A protein surface made largely of leucine, alanine and proline offers few directional bonds, so a partner has to recognize it mostly by shape while accommodating the charged and polar groups around its edge. The site considered here, on endonuclease V from Trichosporonaceae, poses this problem across a helical face and its adjoining loops. The partner is a helical minibinder of 64 residues. All structures and binding effects described here are computed rather than measured, and may be mistaken.

Target sequence: MPDMTDTHTGPILAIDVQYVDDTGYAAAVLFDTWTASKPLHVFTHVEHNVAEYQPGQFYKRELPPVLALLAASPTPPAVVVIDGFVNLDAAGRPGLGQHLFDALGGKVPIVGVAKNPFRLHGEEGEPEEQGGPGAITRGSSVRPLYVTSAGMSQTTAEELVIGMHGQHRLPTMLKLVDQEARKASKRSAT

Starting binder: MDFIDKLADAAKGKPDPELIAVIIYVLEWYASPEEVAELRAKLLEGASPEQRREVEEQLKRLRQ

Backbone model:
Amino acid sequence: MPDMTDTHTGPILAIDVQYVDDTGYAAAVLFDTWTASKPLHVFTHVEHNVAEYQPGQFYKRELPPVLALLAASPTPPAVVVIDGFVNLDAAGRPGLGQHLFDALGGKVPIVGVAKNPFRLHGEEGEPEEQGGPGAITRGSSVRPLYVTSAGMSQTTAEELVIGMHGQHRLPTMLKLVDQEARKASKRSAT
Amino acid sequence: MDFIDKLADAAKGKPDPELIAVIIYVLEWYASPEEVAELRAKLLEGASPEQRREVEEQLKRLRQ
């Protein structure tokens, strides 16, 4: 039985990265419990000259800004939450979250929370396989969130994300990190 | 098992002392000293003396 107290007690670091051309605008929000309504720390990182996307090597593009945010955290996070996927599909095809989990030696649970289902070429014709893992609903929204995880059971990850602060589809802390990443990208564009 | 290799591969395309230092620093939080030593050796394989000095300088700044 996994030790659930390590994944339930925080601190939690939520991360979002917005890419514009060859620049990654990364934001992080550190919060002390899954139900927190306010952050402990909010910070950003700009990654210049990000690697071009290469199939099977996208960790070269996506890992550096995430690692920079981790290093900038005032305390080691007990869990990391990303805007995206740990597993891309039911077969377990790895996304950013799985690569991050592996890169951290399997030492830190990773939870992925995606706003849209993952889609591959030709998969739209199979409705029971659409949506990918972990669809949940929050608030009065009919649009689900899609939860994936590594180092934490799927059921636990879903329950934790469902319980996060906020009355809307997107939890308060995840909305904050999305807003901070978008603000960072827009400030550089003006 | 292969996480050390994955991190080393991420660093090799554009060896950047700051990125190397960040990787080492973050893994110091979570990994054993033995694992960190192995990672350091792989990341610095083929590094020039100047690159090694820059990594150490960056690590000292992160560890403050």

At the start, the binder's first helix lies against target Y59, D102, A103 and G105. Its second helix runs from target P64, past L67, L70 and A71, to the loop residues P76, P77, K107 and V108. Edits always refer to binder residues, and each trial is compared with the running best, initially the starting design.

## Trial 1: Two aromatics and an amide

K6Y, L7F and E35Q together are predicted to leave the stability of the complex about unchanged. In the first helix, Y6 exchanges the lysine's contact with target Y59 and salt bridge to D102 for a hydrogen bond to H99, while F7 meets target A103 as leucine does. In the third helix, Q35 only grazes target K107, the glutamate's salt-bridge partner. The salt bridges may be worth little, or their loss may be offset. The edits are not kept.

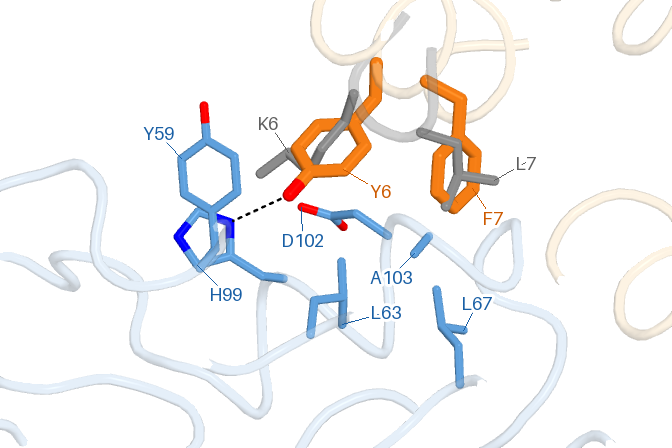
K6Y and L7F near target Y59, H99, D102 and A103, with old side chains in gray, new ones in orange and target residues in blue. Throughout, dashed lines are the polar contacts of just the one model drawn; the text counts only contacts that most of the models share.

## Trial 2: Methionine at position 19

L19M has no clear predicted effect on stability. Both side chains reach from the second helix to target P64, and one flexible nonpolar group seems to serve as well as the other. The contacts of binder L7 with target A103 and binder V22 with A71 drop away without evident cost. Leucine stays.

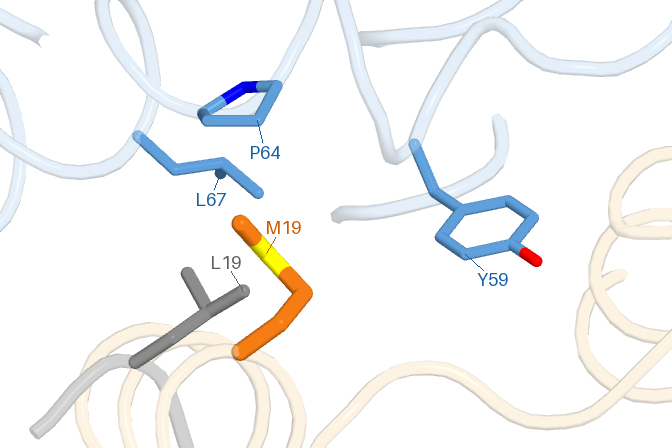
L19M beside target Y59, P64 and L67.

## Trial 3: The hydroxyl at position 25

With Y25F, predicted stability is much the same. Either ring, projecting from the second helix, rests against target A71, which suggests that the hydroxyl adds little to this contact. The running best is unchanged.

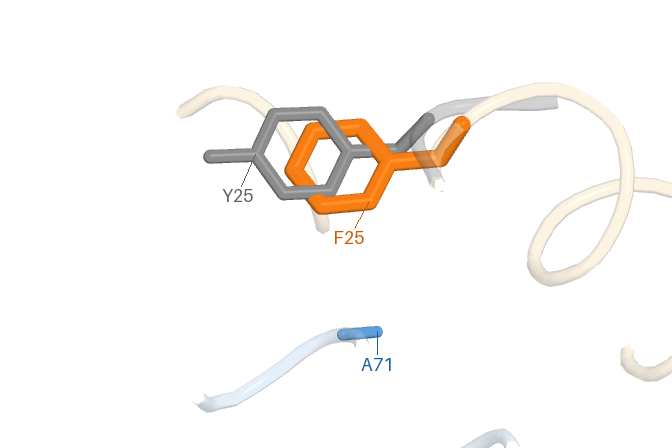
Y25F next to target A71.

## Trial 4: Alanine at position 26

V26A is predicted to destabilize the complex. Valine, in the second helix, sits against target L70 and A71, whereas the alanine variant cannot be placed on the target with confidence. Its contacts are therefore unknown, but removing two methyl groups plausibly leaves too little side chain to fill this nonpolar spot. Valine is retained.

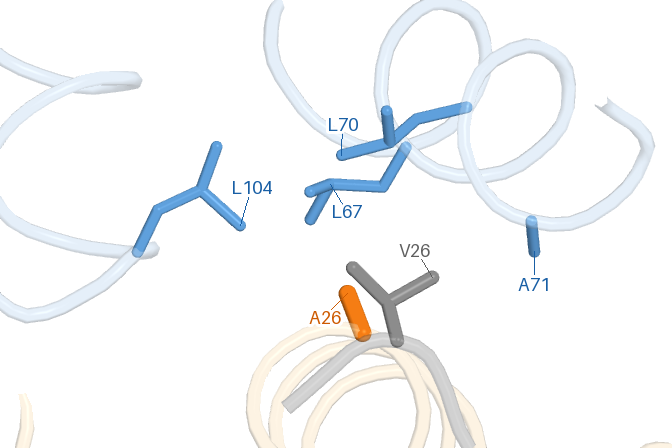
V26A among target L67, L70, A71 and L104.

## Trial 5: Asparagine at position 27

L27N is predicted to stabilize the complex greatly. The leucine, in the second helix, touches target L104; the asparagine instead forms a hydrogen bond to the backbone of A103. Nearby, binder I23 gains contact with target L67, V26 with L104 and A31 with K107, while L7 leaves A103. A short amide suits the end of a target helix, where backbone groups often lack partners, and it may also let its neighbors settle closer. This design becomes the running best.

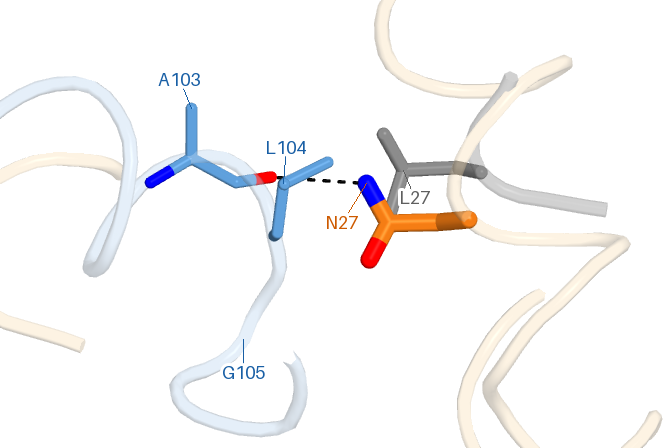
L27N beside target A103, L104 and G105.

## Trial 6: Proline at position 26

V26P neither stabilizes nor destabilizes the complex appreciably in the prediction. Proline keeps the contacts with target L70 and A71 but loses L104. Although it often strains a helix, it has as many side-chain carbons as valine and may supply the compact bulk that alanine lacks. The edit is not carried forward.

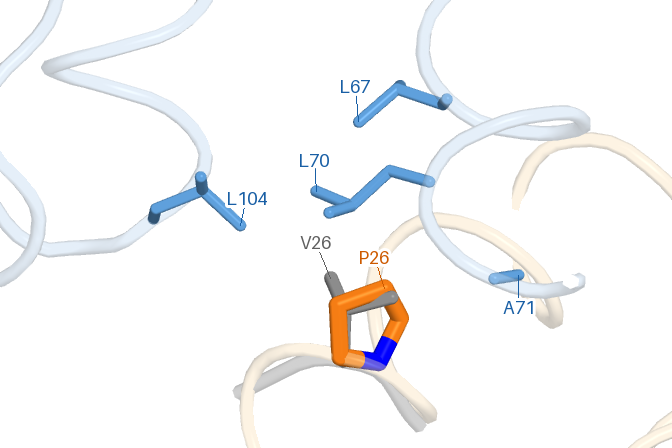
V26P among target L67, L70, A71 and L104.

## Trial 7: Positions 4, 7 and 62

The combination of I4G, L7H and L62A makes little difference to predicted stability. Binder I4, in the first helix, and L62, in the fourth, only brush target A103 and A71 respectively, and their smaller replacements make no lasting contact. H7 just reaches target D102, while binder F3 trades Y59 and L63 for G105. The edited positions appear peripheral in this design, and the running best stands.

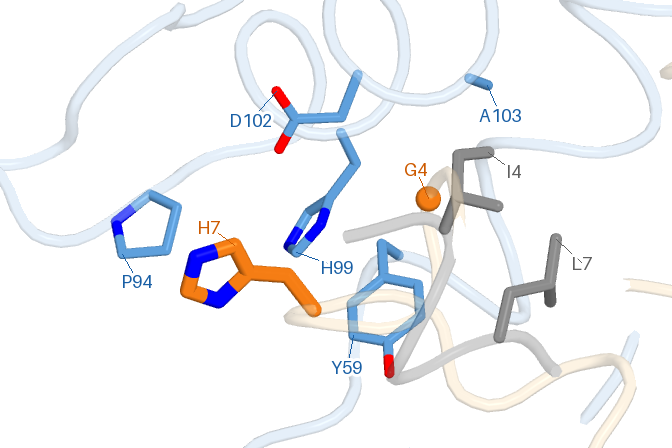
L7H and I4G near target Y59, H99, D102 and A103, with the old binder laid onto the new pose.

## Trial 8: Added bulk at positions 13, 19 and 22

Together, G13A, L19F and V22I are predicted to stabilize the complex. F19 extends the leucine's contact with target P64 to L63 and L67, and I22 adds A68 to the valine's contact with L67. Position 13 has no persistent target contact before or after, though alanine generally favors a helix more than glycine does. Fuller coverage of the nonpolar face is a reasonable explanation, but this trial cannot divide the credit. All three edits enter the running best.

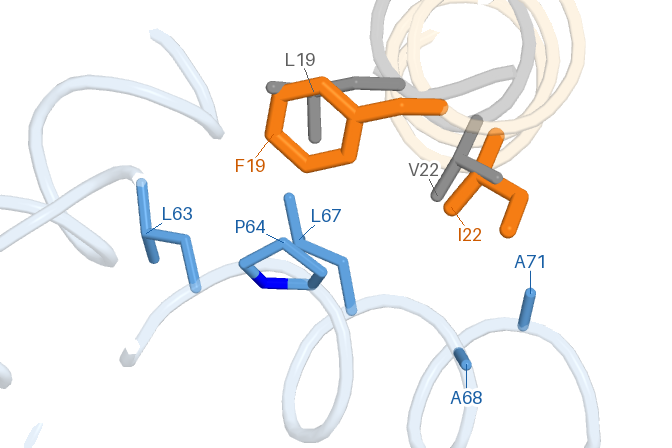
V22I and L19F against target L63, P64, L67, A68 and A71.

## Trial 9: Tyrosine at position 3

Predicted stability holds about level with F3Y. Phenylalanine, near the start of the first helix, contacts target Y59, L63, H99, D102 and A103; tyrosine meets only D102 and G105. Meanwhile binder K6 regains a salt bridge to target D102, and L7 moves from Y59 to A103. This helix seems to have alternative placements of similar merit. Phenylalanine stays.

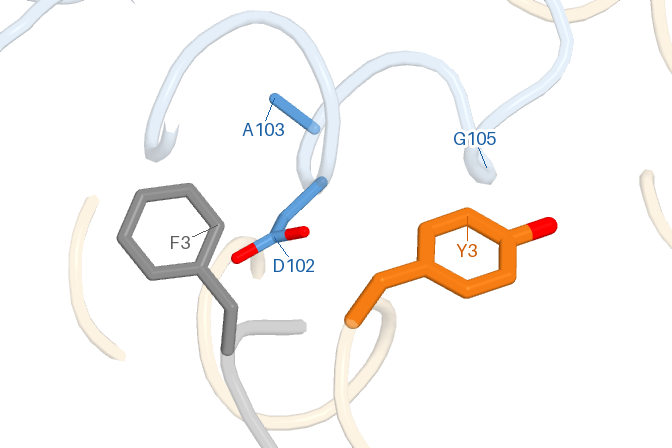
F3Y near target D102, A103 and G105, with the old binder laid onto the new pose.

## Trial 10: Leucine at position 19

The reversal F19L leaves the complex about as stable as before in the prediction. Leucine keeps target P64 but gives up L63 and L67. The ring's wider reach therefore seems dispensable here, and is unlikely by itself to explain the gain in trial 8. The running best keeps F19.

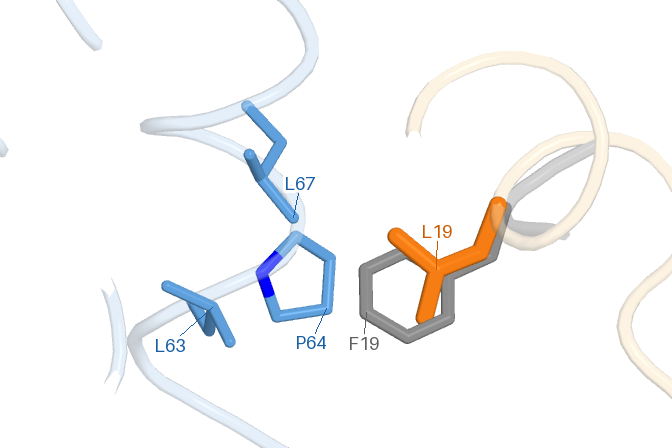
F19L beside target L63, P64 and L67.

## Trial 11: Positions 7, 23 and 26

L7Y, I23A and V26F are jointly predicted to destabilize the complex severely. Beforehand, binder L7 touches target Y59, I23 touches L67, and V26 lies against L70, A71 and L104. Afterwards, no reliable binding arrangement emerges. A ring at position 26 might crowd a space suited to valine or proline, and alanine at 23 might leave a gap, but no edit can be singled out. All three are discarded.

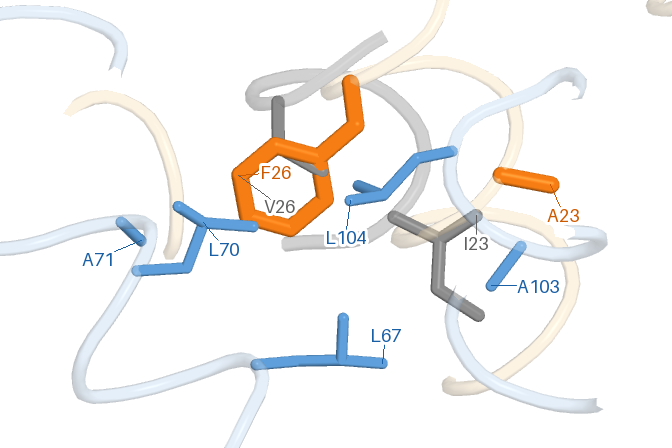
V26F and I23A among target L67, L70, A71, A103 and L104.

## Trial 12: Isoleucine at position 6

K6I is predicted to stabilize the complex by a large margin. In the running best, the lysine has no salt bridge and only skims target Y59, whereas isoleucine fits against F58, D102 and A103. The rest of the first helix adjusts: binder D9 meets target Y59, A13 meets K60, and F3 leaves Y59, L63 and H99 for G105. A compact, branched hydrocarbon probably seats the helix better than a long charged chain does. Shape may matter too, since tyrosine, tried with other edits in trial 1, brings no such gain. I6 joins the running best.

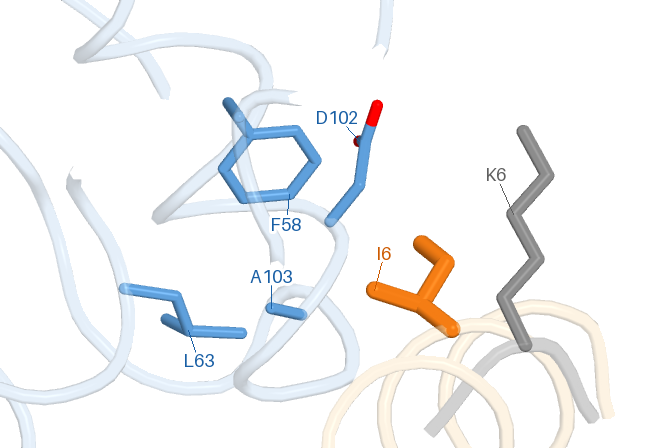
K6I among target F58, L63, D102 and A103, with the old binder laid onto the new pose.

## Trial 13: The hydroxyl at position 30

Y30F is predicted to be roughly neutral for stability. At the end of the second helix, the ring loses its hydrogen bond to the backbone of target P77, but lies against P76 and P77 and keeps K107 and V108. Binder W29 shifts from target A71 to S73 and T75. The new packing may compensate for the lost bond. Tyrosine is retained.

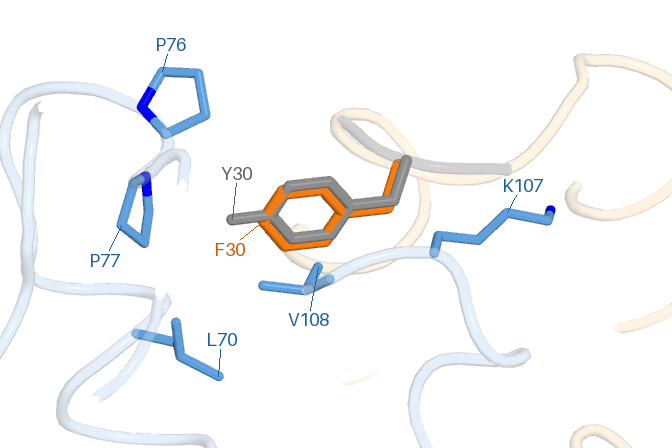
Y30F among target L70, P76, P77, K107 and V108.

## Trial 14: Glutamine at position 19

F19Q is predicted to destabilize the complex sharply. Glutamine still touches target P64 but not L67, and binder I6 loses F58 and D102 as F3 returns to Y59, L63 and H99. Losing L67 is unlikely to be the whole cause, because leucine also loses it in trial 10. More probably, a polar amide is costly to shield from water against this nonpolar patch. The edit is dropped.

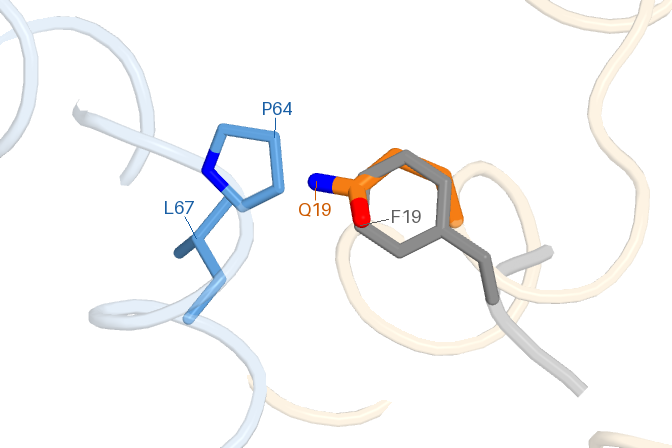
F19Q beside target P64 and L67.

## Trial 15: Tyrosine at position 19

F19Y produces no clear change in predicted stability. The ring preserves the contacts with target P64 and L67, although binder I6 loses F58. Unlike glutamine, tyrosine carries its polar group at the tip of a large nonpolar body, which presumably still covers the patch. Phenylalanine remains.

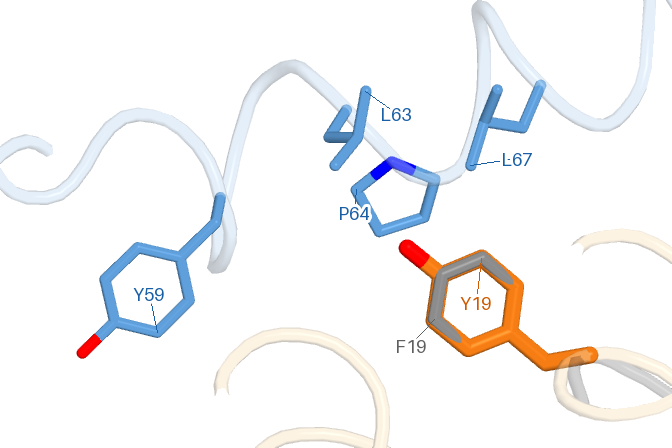
F19Y near target Y59, L63, P64 and L67.

## Trial 16: Glutamine at position 13

With A13Q, the complex is predicted to be about equally stable. Both residues, at the end of the first helix, touch target K60, and binder I6 again loses F58 without evident penalty. This position seems open enough to accept a longer, polar side chain. The running best keeps alanine.

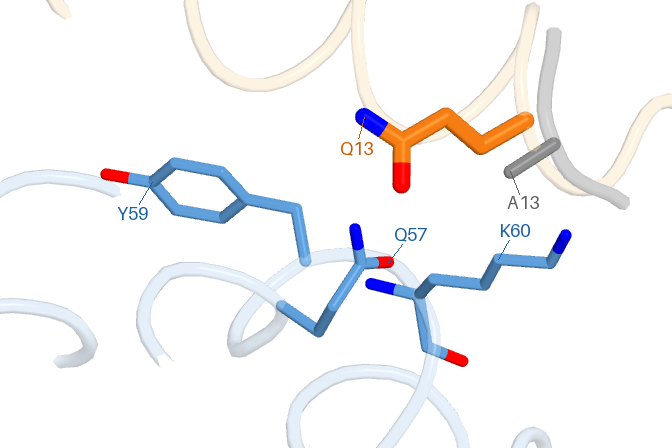
A13Q near target Q57, Y59 and K60.

## Trial 17: Positions 14, 22 and 31

K14R, I22Y and A31K together are predicted to destabilize the complex strongly. In the loop after the first helix, R14 preserves the lysine's salt bridge to target E47 and contact with P64. Y22 keeps target A68 and A71 but loses L67. K31, in the next loop, only grazes target A103, L104 and G105, and binder I6 loses F58. Tyrosine may fit poorly where isoleucine covers L67, or the added charge may be unwelcome near target K107; the contacts do not settle the cause. None of the edits is kept.

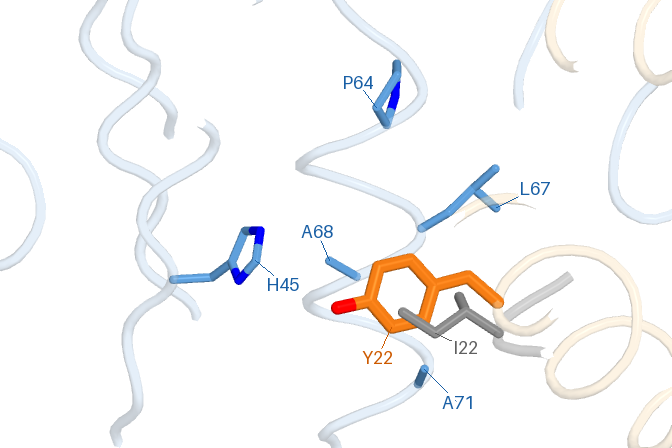
I22Y among target H45, P64, L67, A68 and A71.

## What the target asks of a binder

The best design overall comes from trial 12 and carries K6I, G13A, L19F, V22I and L27N. It is predicted to form a far more stable complex than the starting design, with a confidently modelled interface.

Final binder: MDFIDILADAAKAKPDPEFIAIIIYVNEWYASPEEVAELRAKLLEGASPEQRREVEEQLKRLRQ

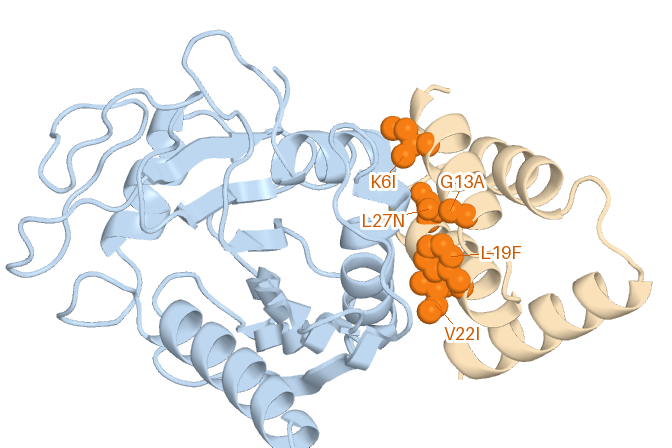
The whole final complex, with the target in pale blue, the binder in pale orange and side chains that differ from the start as orange spheres.

The predictions favor a nonpolar stripe along the binder's second helix. Position 19 suits a substantial hydrophobic side chain over target P64, whether aliphatic or aromatic. Isoleucine at 22 covers target L67, A68 and A71, and a compact residue such as valine at 26 meets L70 and A71. Binder Y25 and W29 continue the stripe to target A71, P76 and P77, and Y30 reaches K107 and V108. Phenylalanine serves about equally at 25 or 30.

The largest predicted gains come from opposite changes in polarity. Position 6 favors isoleucine over lysine beside target F58, D102 and A103. Position 27 favors asparagine over leucine near the backbone of target A103, although its hydrogen bond is not among the final design's contacts, so the benefit may lie partly in how its neighbors fit. At the rim, binder K14 and E35 pair with target E47 and K107, though neither salt bridge is tested alone, and positions 3 and 13 tolerate some variation.

The predictions argue against glutamine at 19 and alanine at 26. They also counsel caution with large rings at 22 and 26, which appear only in combinations predicted to destabilize the complex.